Substitutions in a minibinder against FliW

The target is the flagellar assembly factor FliW from Brevibacillus: MTQSQAIQSMELSFPDGVPGFPQLSRFQMTQEEAGQPFFSLKSLEDEQVGFWMIDPFPFFPQYEFTLAEAVKKQLQIEEGTPLSVRTVITVRNEGDVTVNLKAPIIINEEKALAKQVILNDENYGIRQPLFQRPKAASE

The starting design is a 63-residue minibinder: IRKSDLIRLIQRYIRKYTKAAAEAEEGYKSSYRTLIRMLQRQLAEVKAIKSDEVPLPQGLSAD

In silico complex, binder last:
């Protein structure tokens, strides 16, 4: 159990906090299982605050958006800066797990800075089903 | 929320997603299994809390 399990954790700073918790700025992000696009984000300042997230691109290959210049400046994004995108998920009694595609978390990995941004694209909702939609109806 | 109610909620979700994993297309089965393990870890953490009252985790919807 002391071997690297490919479970990786990093501390992230959210200088603006996250929606609903503007005072919480220090979080630890942990990959839940090696090779799986599932993550937890837990506050280091309030143990009752935590979220589950995914890397959305394996599930939504067409997911794309442009970052505003103000966001790039806030996150100190320069040419060649490695970035990660995470989206919050919710386990629900009604229906399946949903993904908040409207509000991705953008992470500058070099600086360990992150911000949850709200997209203006009407195609992205806050309760997108995570798992398979029916294939295009040919019937 | 009462700790006992949260435990029951998480156990219900584990059962729900275990059934969903069995019915899912092959490409989604590993993701369902990861979600089930995440819920199992959360269940263990909740059971270790000494309080009878706990907050509902942000990642769970209670109906």
């Amino acid at each position: 159990m002391t071997q690297s399990q490919a479970i990786q954790s990093m501390e992230l700073s959210f200088p603006d906090g996250v929606p609903g918790f503007p005072q919480l700025s220090r979080f630890q992000m942990t990959q839940e299982e090696a090779g799986q696009p599932f993550f937890s984000l837990k506050s280091l300042e309030d143990e009752q605050v935590g979220f589950w997230m995914i890397d959305p691109f394996p599930f939504f290959p067409q997911y794309e958006f442009t970052l505003a210049e103000a966001v790039k400046k806030q996150l100190q994004i320069e040419e060649g800066t490695p970035l990660s995108v995470r989206t919050v998920i919710t386990v629900r009694n009604e229906g399946d797990v949903t993904v908040n595609l409207k509000a991705p978390i953008i992470i500058n990995e070099e600086k360990a800075l992150a911000k949850q941004v709200i997209l203006n694209d009407e195609n992205y909702g806050i309760r997108q089903p995570l798992f398979q939609r029916p294939k295009a109806a040919s019937e | 929320i009462r700790k006992s109610d949260l435990i029951r909620l998480i156990q219900r979700y584990i059962r729900k997603y275990t059934k969903a994993a069995a019915e899912a297309e092959e490409g989604y089965k590993s993701s369902y299994r990861t979600l089930i393990r995440m819920l199992q870890r959360q269940l263990a953490e909740v059971k270790a809390i000494k309080s009878d009252e706990v907050p509902l985790p942000q990642g769970l919807s209670a109906d």

The site on FliW combines strands, bearing Phe38 and Trp52, with loops that include Glu32, Glu33, Val91 to Val97, and Phe131. The binder meets it with two helices and a C-terminal tail. All structures and binding effects described here are computed, and none has been measured. Each trial alters the best design so far, called the reference, which changes only when a variant outperforms it.

1. Binder Tyr32, in the second helix, hydrogen-bonds to target Asp96 and rests against target Phe131. What does phenylalanine do in its place? Predicted binding is weaker. The ring still meets Phe131, but the Asp96 bond is gone, and binder Lys16 loses its backbone bonds to target Arg92 and Gly95. Removing the hydroxyl may loosen this design's hold on that loop.

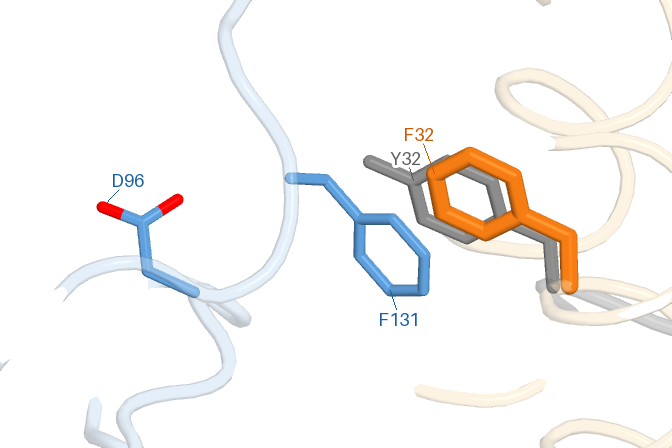
Phenylalanine in place of Tyr32 near target Asp96 and Phe131, with the old side chain gray, the new one orange and target residues blue. Throughout, dashed lines are the polar contacts of just the one model drawn; the text goes by what most predictions agree on, which may be fewer bonds.

2. Binder Arg41, in the second helix, forms a salt bridge with target Glu32. How does lysine in its place compare? It is predicted to be tolerated, with no gain, so the reference stays. Lysine keeps the bridge, suggesting that either long, positive side chain serves.

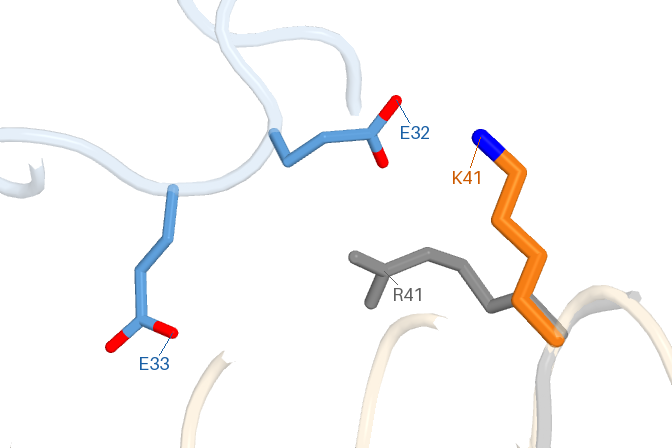
Lysine in place of Arg41, with target Glu32 and Glu33.

3. Binder Ser31 sits against target Phe38, Phe59 and Phe131, while Gln58, in the tail, touches target Phe51 and hydrogen-bonds to the backbone of target Gly50. What follows from methionine in place of Ser31 and tryptophan in place of Gln58? The modelled interaction gets much weaker. Methionine keeps serine's neighbours, and tryptophan spreads over target Ser40 and Gly50 to Trp52 without the hydrogen bond. Binder Lys16 also loses bonds to the target backbone. Either larger residue might shift the binder.

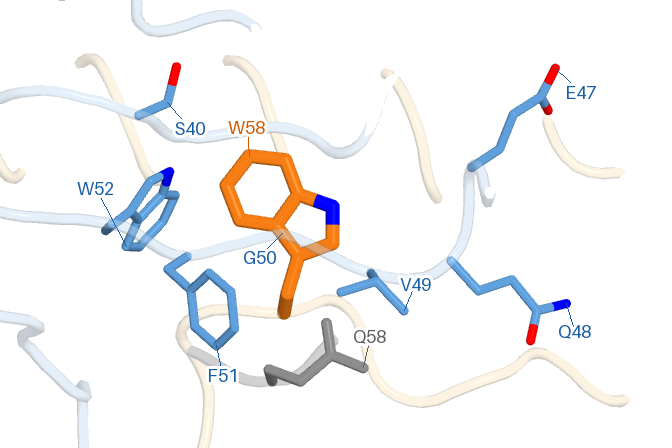
Tryptophan in place of Gln58, with target Ser40 and Glu47 to Trp52.

4. Binder Gln42, in the second helix, lies against target Trp52. What if lysine takes its place? Predicted binding is about the same, and the reference stays. Lysine also lies on the ring, which binder Leu60 now touches too. The contact probably relies on the carbon chain that both residues offer.

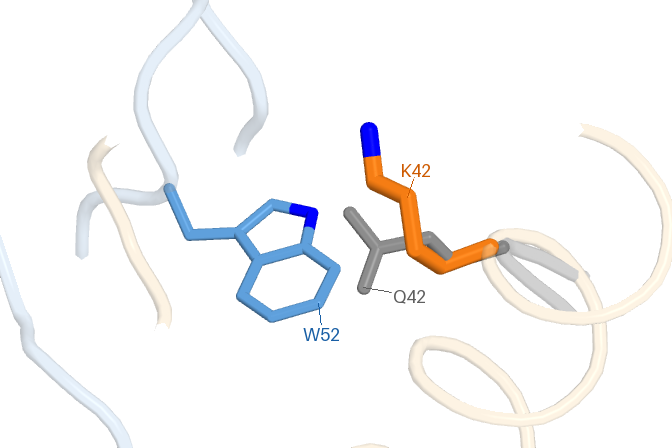
Lysine in place of Gln42, with target Trp52.

5. Binder Gln58 contacts target Phe51 and the Gly50 backbone. What is the effect of glutamate in its place? By the model, the variant is less likely to bind. Glutamate touches target Phe21 and Phe51 but, like tryptophan, misses the Gly50 bond. Its carboxylate cannot donate a hydrogen bond as glutamine's amide can, which is a likely cause.

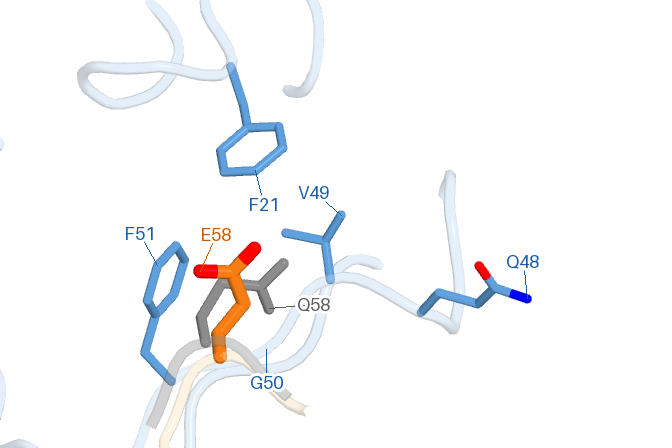
Glutamate in place of Gln58, with target Phe21 and Gln48 to Phe51.

6. Binder Pro55, in the tail, leans on target Gln48. How does the design fare with aspartate in its place? The modelled interaction is essentially unchanged, so proline stays. Aspartate only grazes Gln48, suggesting that this contact contributes little.

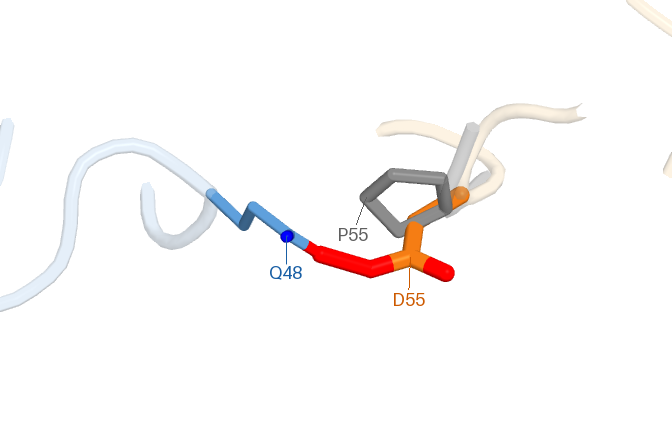
Aspartate in place of Pro55, with target Gln48.

7. Binder Arg41 pairs with target Glu32, while Ser61, in the tail, touches target Arg92 and bonds backbone to backbone with target Val91. What comes of tyrosine in place of Arg41 and phenylalanine in place of Ser61? Predicted binding is much weaker. Tyrosine finds no lasting partner. Phenylalanine touches Val91, but the backbone bonds from binder positions 59 and 61 disappear, as do the contacts of binder Gln58. The lost salt bridge and the disturbed tail could both be responsible.

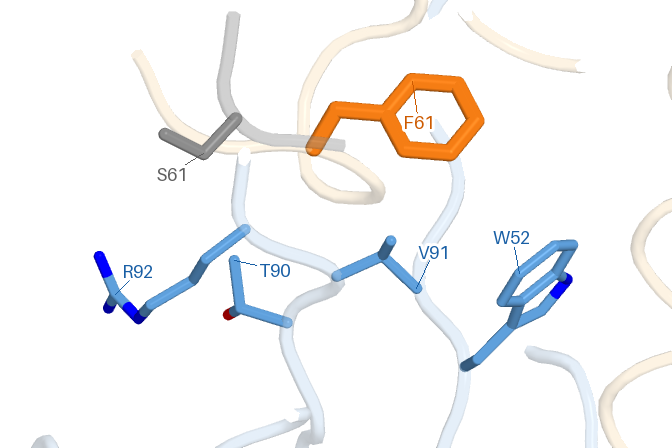
Phenylalanine in place of Ser61, with target Trp52 and Thr90 to Arg92.

8. Binder Leu35, in the second helix, nestles against target Phe38 and Phe131, and Gln42 lies on target Trp52. What happens with histidine in place of Leu35 and lysine in place of Gln42? The pair is predicted to be very damaging, and no reliable bound arrangement emerges. Since lysine alone is tolerated in trial 4, histidine is the likely cause. Its flat, polar ring may fit this hydrophobic spot poorly.

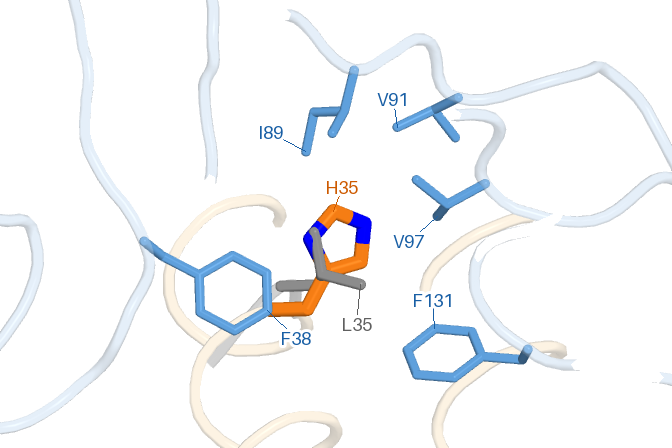
Histidine in place of Leu35, with target Phe38, Ile89, Val91, Val97 and Phe131.

9. Binder Lys16, in the first helix, hydrogen-bonds to the backbone of target Arg92, Asn93 and Gly95. Met38, in the second, touches target Glu32, Phe38 and Trp52. What about phenylalanine in place of Lys16 and isoleucine in place of Met38? The design is far less likely to bind, by the model. Isoleucine keeps methionine's partners, but phenylalanine merely touches Gly95. New backbone bonds from binder Tyr13 and Tyr17 do not rescue the variant. Losing lysine's amino group plausibly hurts, though isoleucine may share the blame.

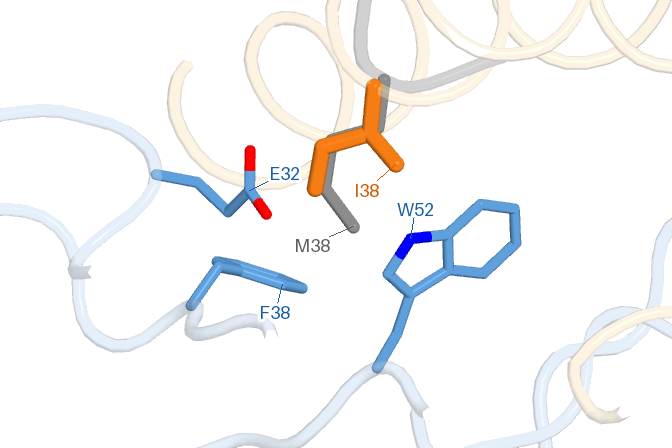
Isoleucine in place of Met38, with target Glu32, Phe38 and Trp52.

10. Binder Thr34, in the second helix, hydrogen-bonds to target Glu33 and touches target Phe38. How does serine perform in its place? The modelled interaction gets weaker. Both contacts persist, so they offer no clear explanation. Threonine's methyl group may give a closer fit beside Phe38.

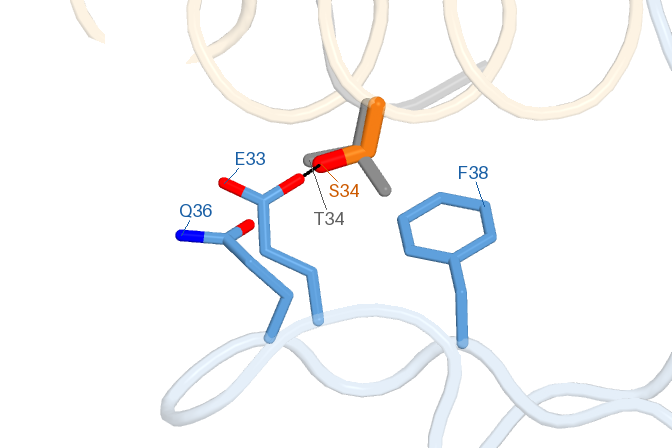
Serine in place of Thr34, with target Glu33, Gln36 and Phe38.

11. Binder Tyr17, in the first helix, covers target Val91 and Val97, and Met38 meets target Glu32, Phe38 and Trp52. What results from glycine in place of Tyr17 and isoleucine in place of Met38? Predicted binding is far weaker. Isoleucine again keeps the same partners, while glycine makes no stable contact. Binder Tyr13 and Lys16 lose backbone bonds to the target loop, although binder Arg12 and Lys16 gain salt bridges to target Glu94. Glycine may expose the valines and loosen the helix, but isoleucine's share is unknown.

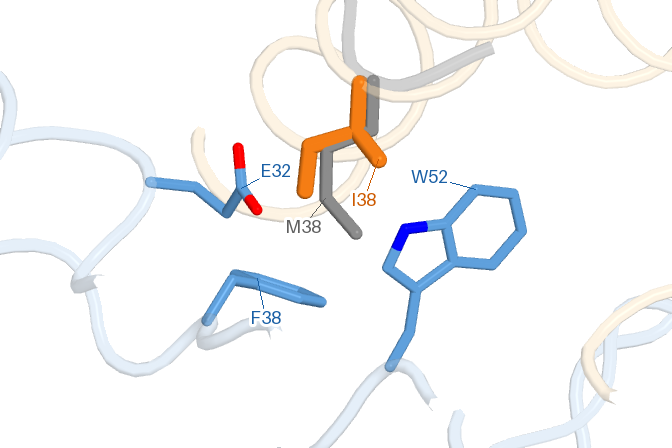
Isoleucine in place of Met38 in this variant, with target Glu32, Phe38 and Trp52.

12. Binder Thr34 touches target Phe38 and hydrogen-bonds to target Glu33, which also forms a salt bridge with Arg37 on the same binder helix. What do histidine in place of Thr34 and asparagine in place of Arg37 bring? Together they are predicted to be highly damaging. Histidine keeps threonine's contacts and adds a bond to target Gln36, while asparagine reduces the salt bridge to a hydrogen bond. The lost charge or a poorer fit at position 34 could explain the result.

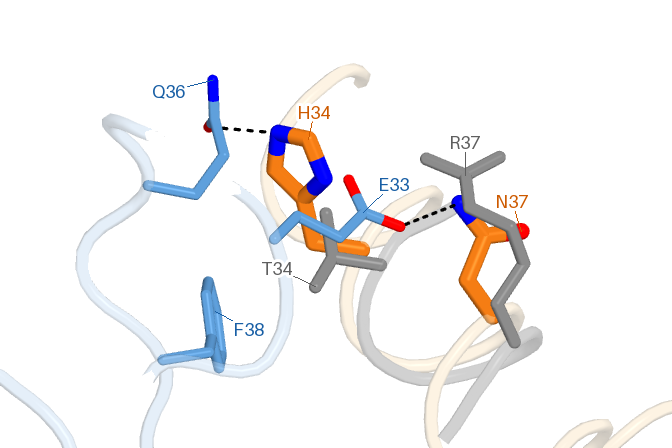
Histidine in place of Thr34 and asparagine in place of Arg37, with target Glu33, Gln36 and Phe38.

13. Binder Arg37 pairs with target Glu33, and the terminal Asp63 only brushes target Asn93. What changes with proline in place of Arg37 and histidine in place of Asp63? The modelled interaction gets far weaker. Proline loses the salt bridge and may distort the helix, while histidine just grazes target Asn93 and Glu94. Proline is the likelier cause, though neither substitution is tested alone.

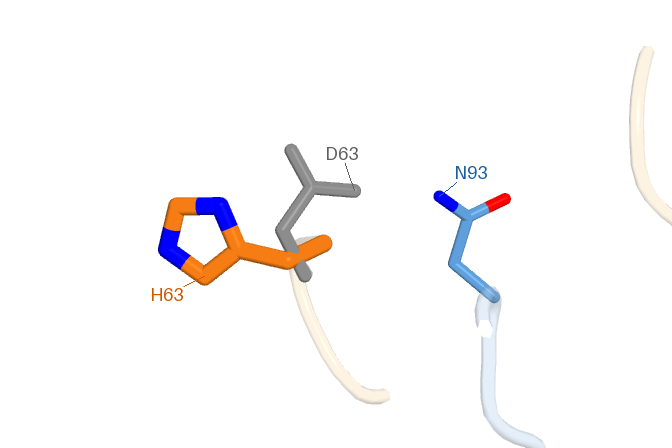
Histidine in place of Asp63, with target Asn93.

14. Binder Glu25, in the loop between the helices, has no lasting target contact. What does proline do in its place? It is predicted to be tolerated and is not carried forward. It only skims target Pro134, and a loop probably accepts its rigid backbone more easily than a helix would.

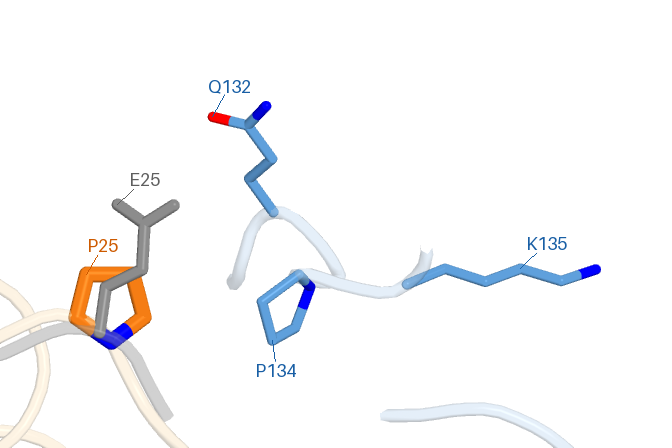
Proline in place of Glu25, with target Gln132, Pro134 and Lys135.

15. Binder Leu35 rests against target Phe38 and Phe131. How does tryptophan fare in its place? Predicted binding is much weaker, and the model finds no convincing complex. Tryptophan is hydrophobic but probably too bulky. Taken with histidine in trial 8, this suggests a space better shaped for leucine than for a ring.

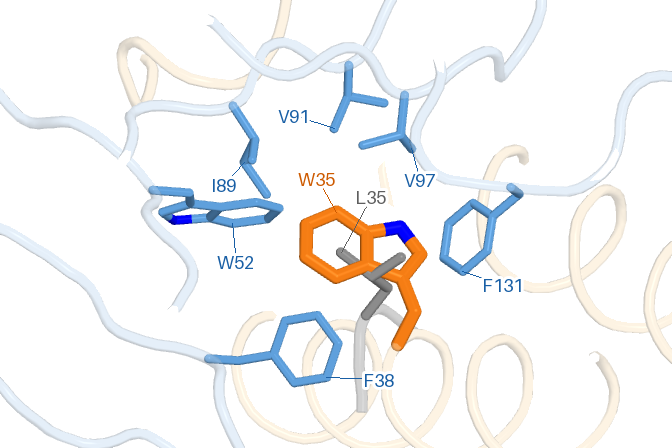
Tryptophan in place of Leu35, with target Phe38, Trp52, Ile89, Val91, Val97 and Phe131.

16. Binder Tyr32 contacts target Asp96 and Phe131, while Gly59, in the tail, bonds backbone to backbone with target Val91. What follows from methionine in place of Tyr32 and proline in place of Gly59? Predicted binding is stronger, and this variant becomes the reference. Methionine keeps only the Phe131 contact, so the Asp96 bond is not essential. Proline retains the Val91 bond and settles against target Gly50, Phe51 and Trp52, and binder Leu35 now reaches Trp52 too. Proline may add hydrophobic contact while stiffening the tail, but the credit belongs to the pair.

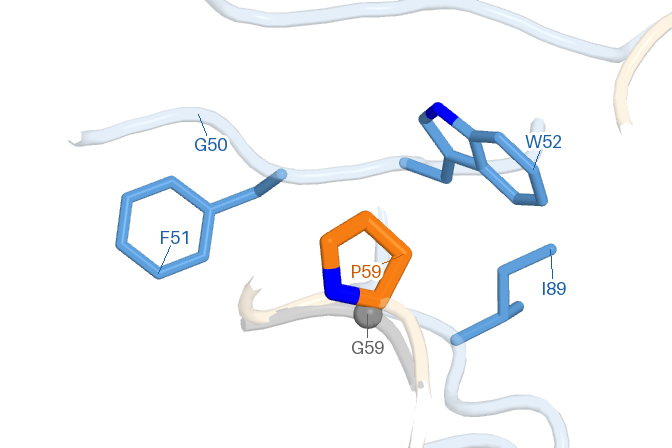
Proline in place of Gly59, with target Gly50, Phe51, Trp52 and Ile89.

17. Binder Met38 lies among target Glu32, Phe38 and Trp52. What is the effect of tyrosine in its place? By the model, the variant is much less likely to bind, and its position on the target is uncertain. A rigid ring probably cannot follow the space that flexible methionine fills. Both isoleucine variants also have much weaker predicted binding, though each carries another substitution.

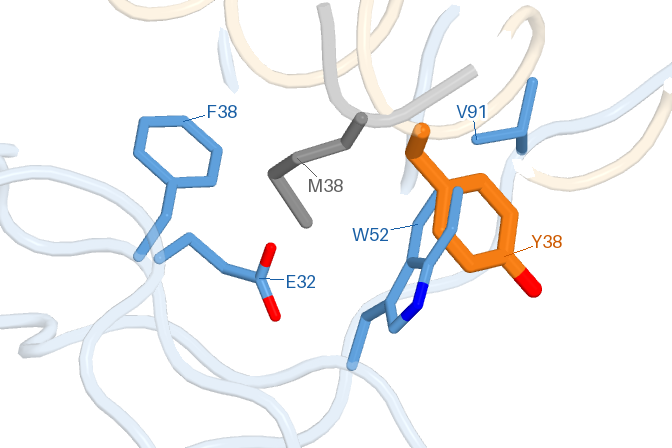
Tyrosine in place of Met38, laid onto the earlier design's pose, with target Glu32, Phe38, Trp52 and Val91.

18. Binder Met32 touches target Phe131, and Ala62, in the tail, just brushes target Asn93. What comes of histidine in place of Met32 and leucine in place of Ala62? The pair is predicted to be advantageous, and both substitutions enter the reference. Each new residue keeps its predecessor's contact. Elsewhere, binder Asp63 gains a salt bridge to target Arg127, while binder Thr34 and Arg37 fit less closely against target Glu33. A repositioned tail may help, but the two substitutions cannot be separated.

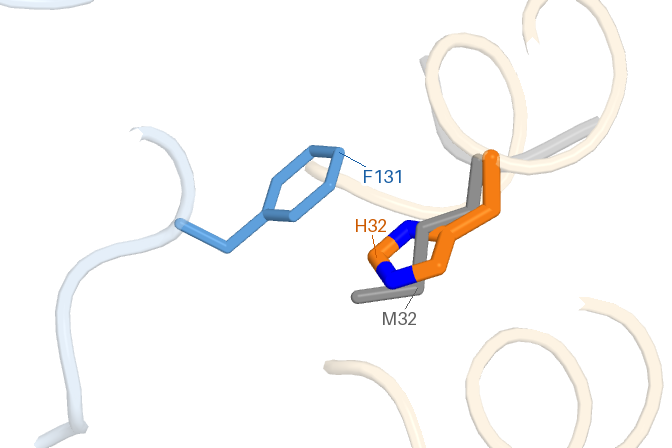
Histidine in place of Met32, with target Phe131.

19. Binder Ile1, at the N-terminus, makes no stable contact with the target. What if methionine takes its place? The modelled interaction gets stronger, and the variant becomes the reference. Methionine has no lasting contact either, and binder Thr34 no longer touches target Gln36. The contacts do not explain the gain.

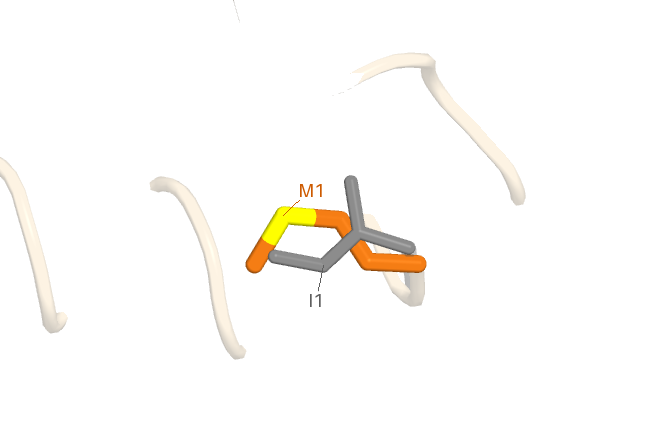
Methionine in place of Ile1, with no target residue close enough to be drawn.

The best design overall is that of trial 19, which carries Met1, His32, Pro59 and Leu62. Its modelled interface is confident, and its predicted binding is much stronger than that of the starting design.

Its sequence is: MRKSDLIRLIQRYIRKYTKAAAEAEEGYKSSHRTLIRMLQRQLAEVKAIKSDEVPLPQPLSLD

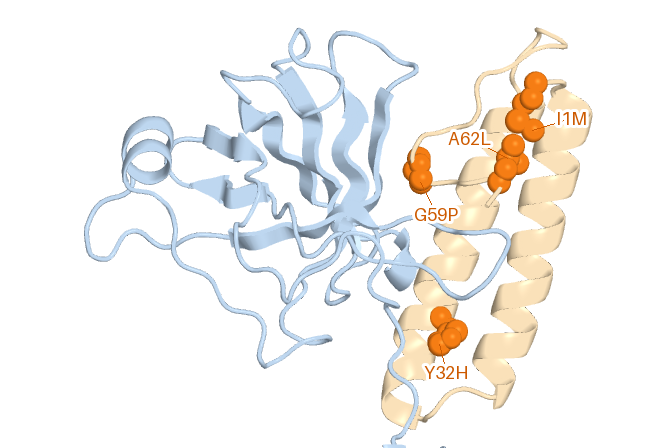
The final complex, with the target pale blue, the binder pale orange and the side chains that differ from the start as orange spheres.

The predictions favor a second helix that fits closely against the target's aromatic surface of Phe38, Trp52 and Phe131. Binder Leu35 and Met38 supply non-aromatic, hydrophobic side chains there, and rings are best avoided at both positions. Threonine is preferred to serine at binder position 34. Position 32 accepts several kinds of side chain against target Phe131, with histidine in the best design, although phenylalanine alone is predicted to be damaging. Beside this surface, the predictions favor keeping positive residues opposite the target's glutamates: binder Arg37 for Glu33, and arginine or lysine at binder position 41 for Glu32.

The target's exposed backbone calls for hydrogen-bonding partners. The favored designs keep binder Lys16 at the target loop from Arg92 to Gly95, with binder Tyr17 covering target Val97. In the tail, they keep glutamine at position 58 for target Gly50, and the best has Pro59 and Ser61 pairing with the backbone of target Val91. Binder positions 25, 42 and 55 tolerate the alternatives tried. The predictions argue against proline within the second helix, glycine at position 17 and bulky aromatics at positions 16, 58 and 61, though each of these is tested only alongside another substitution.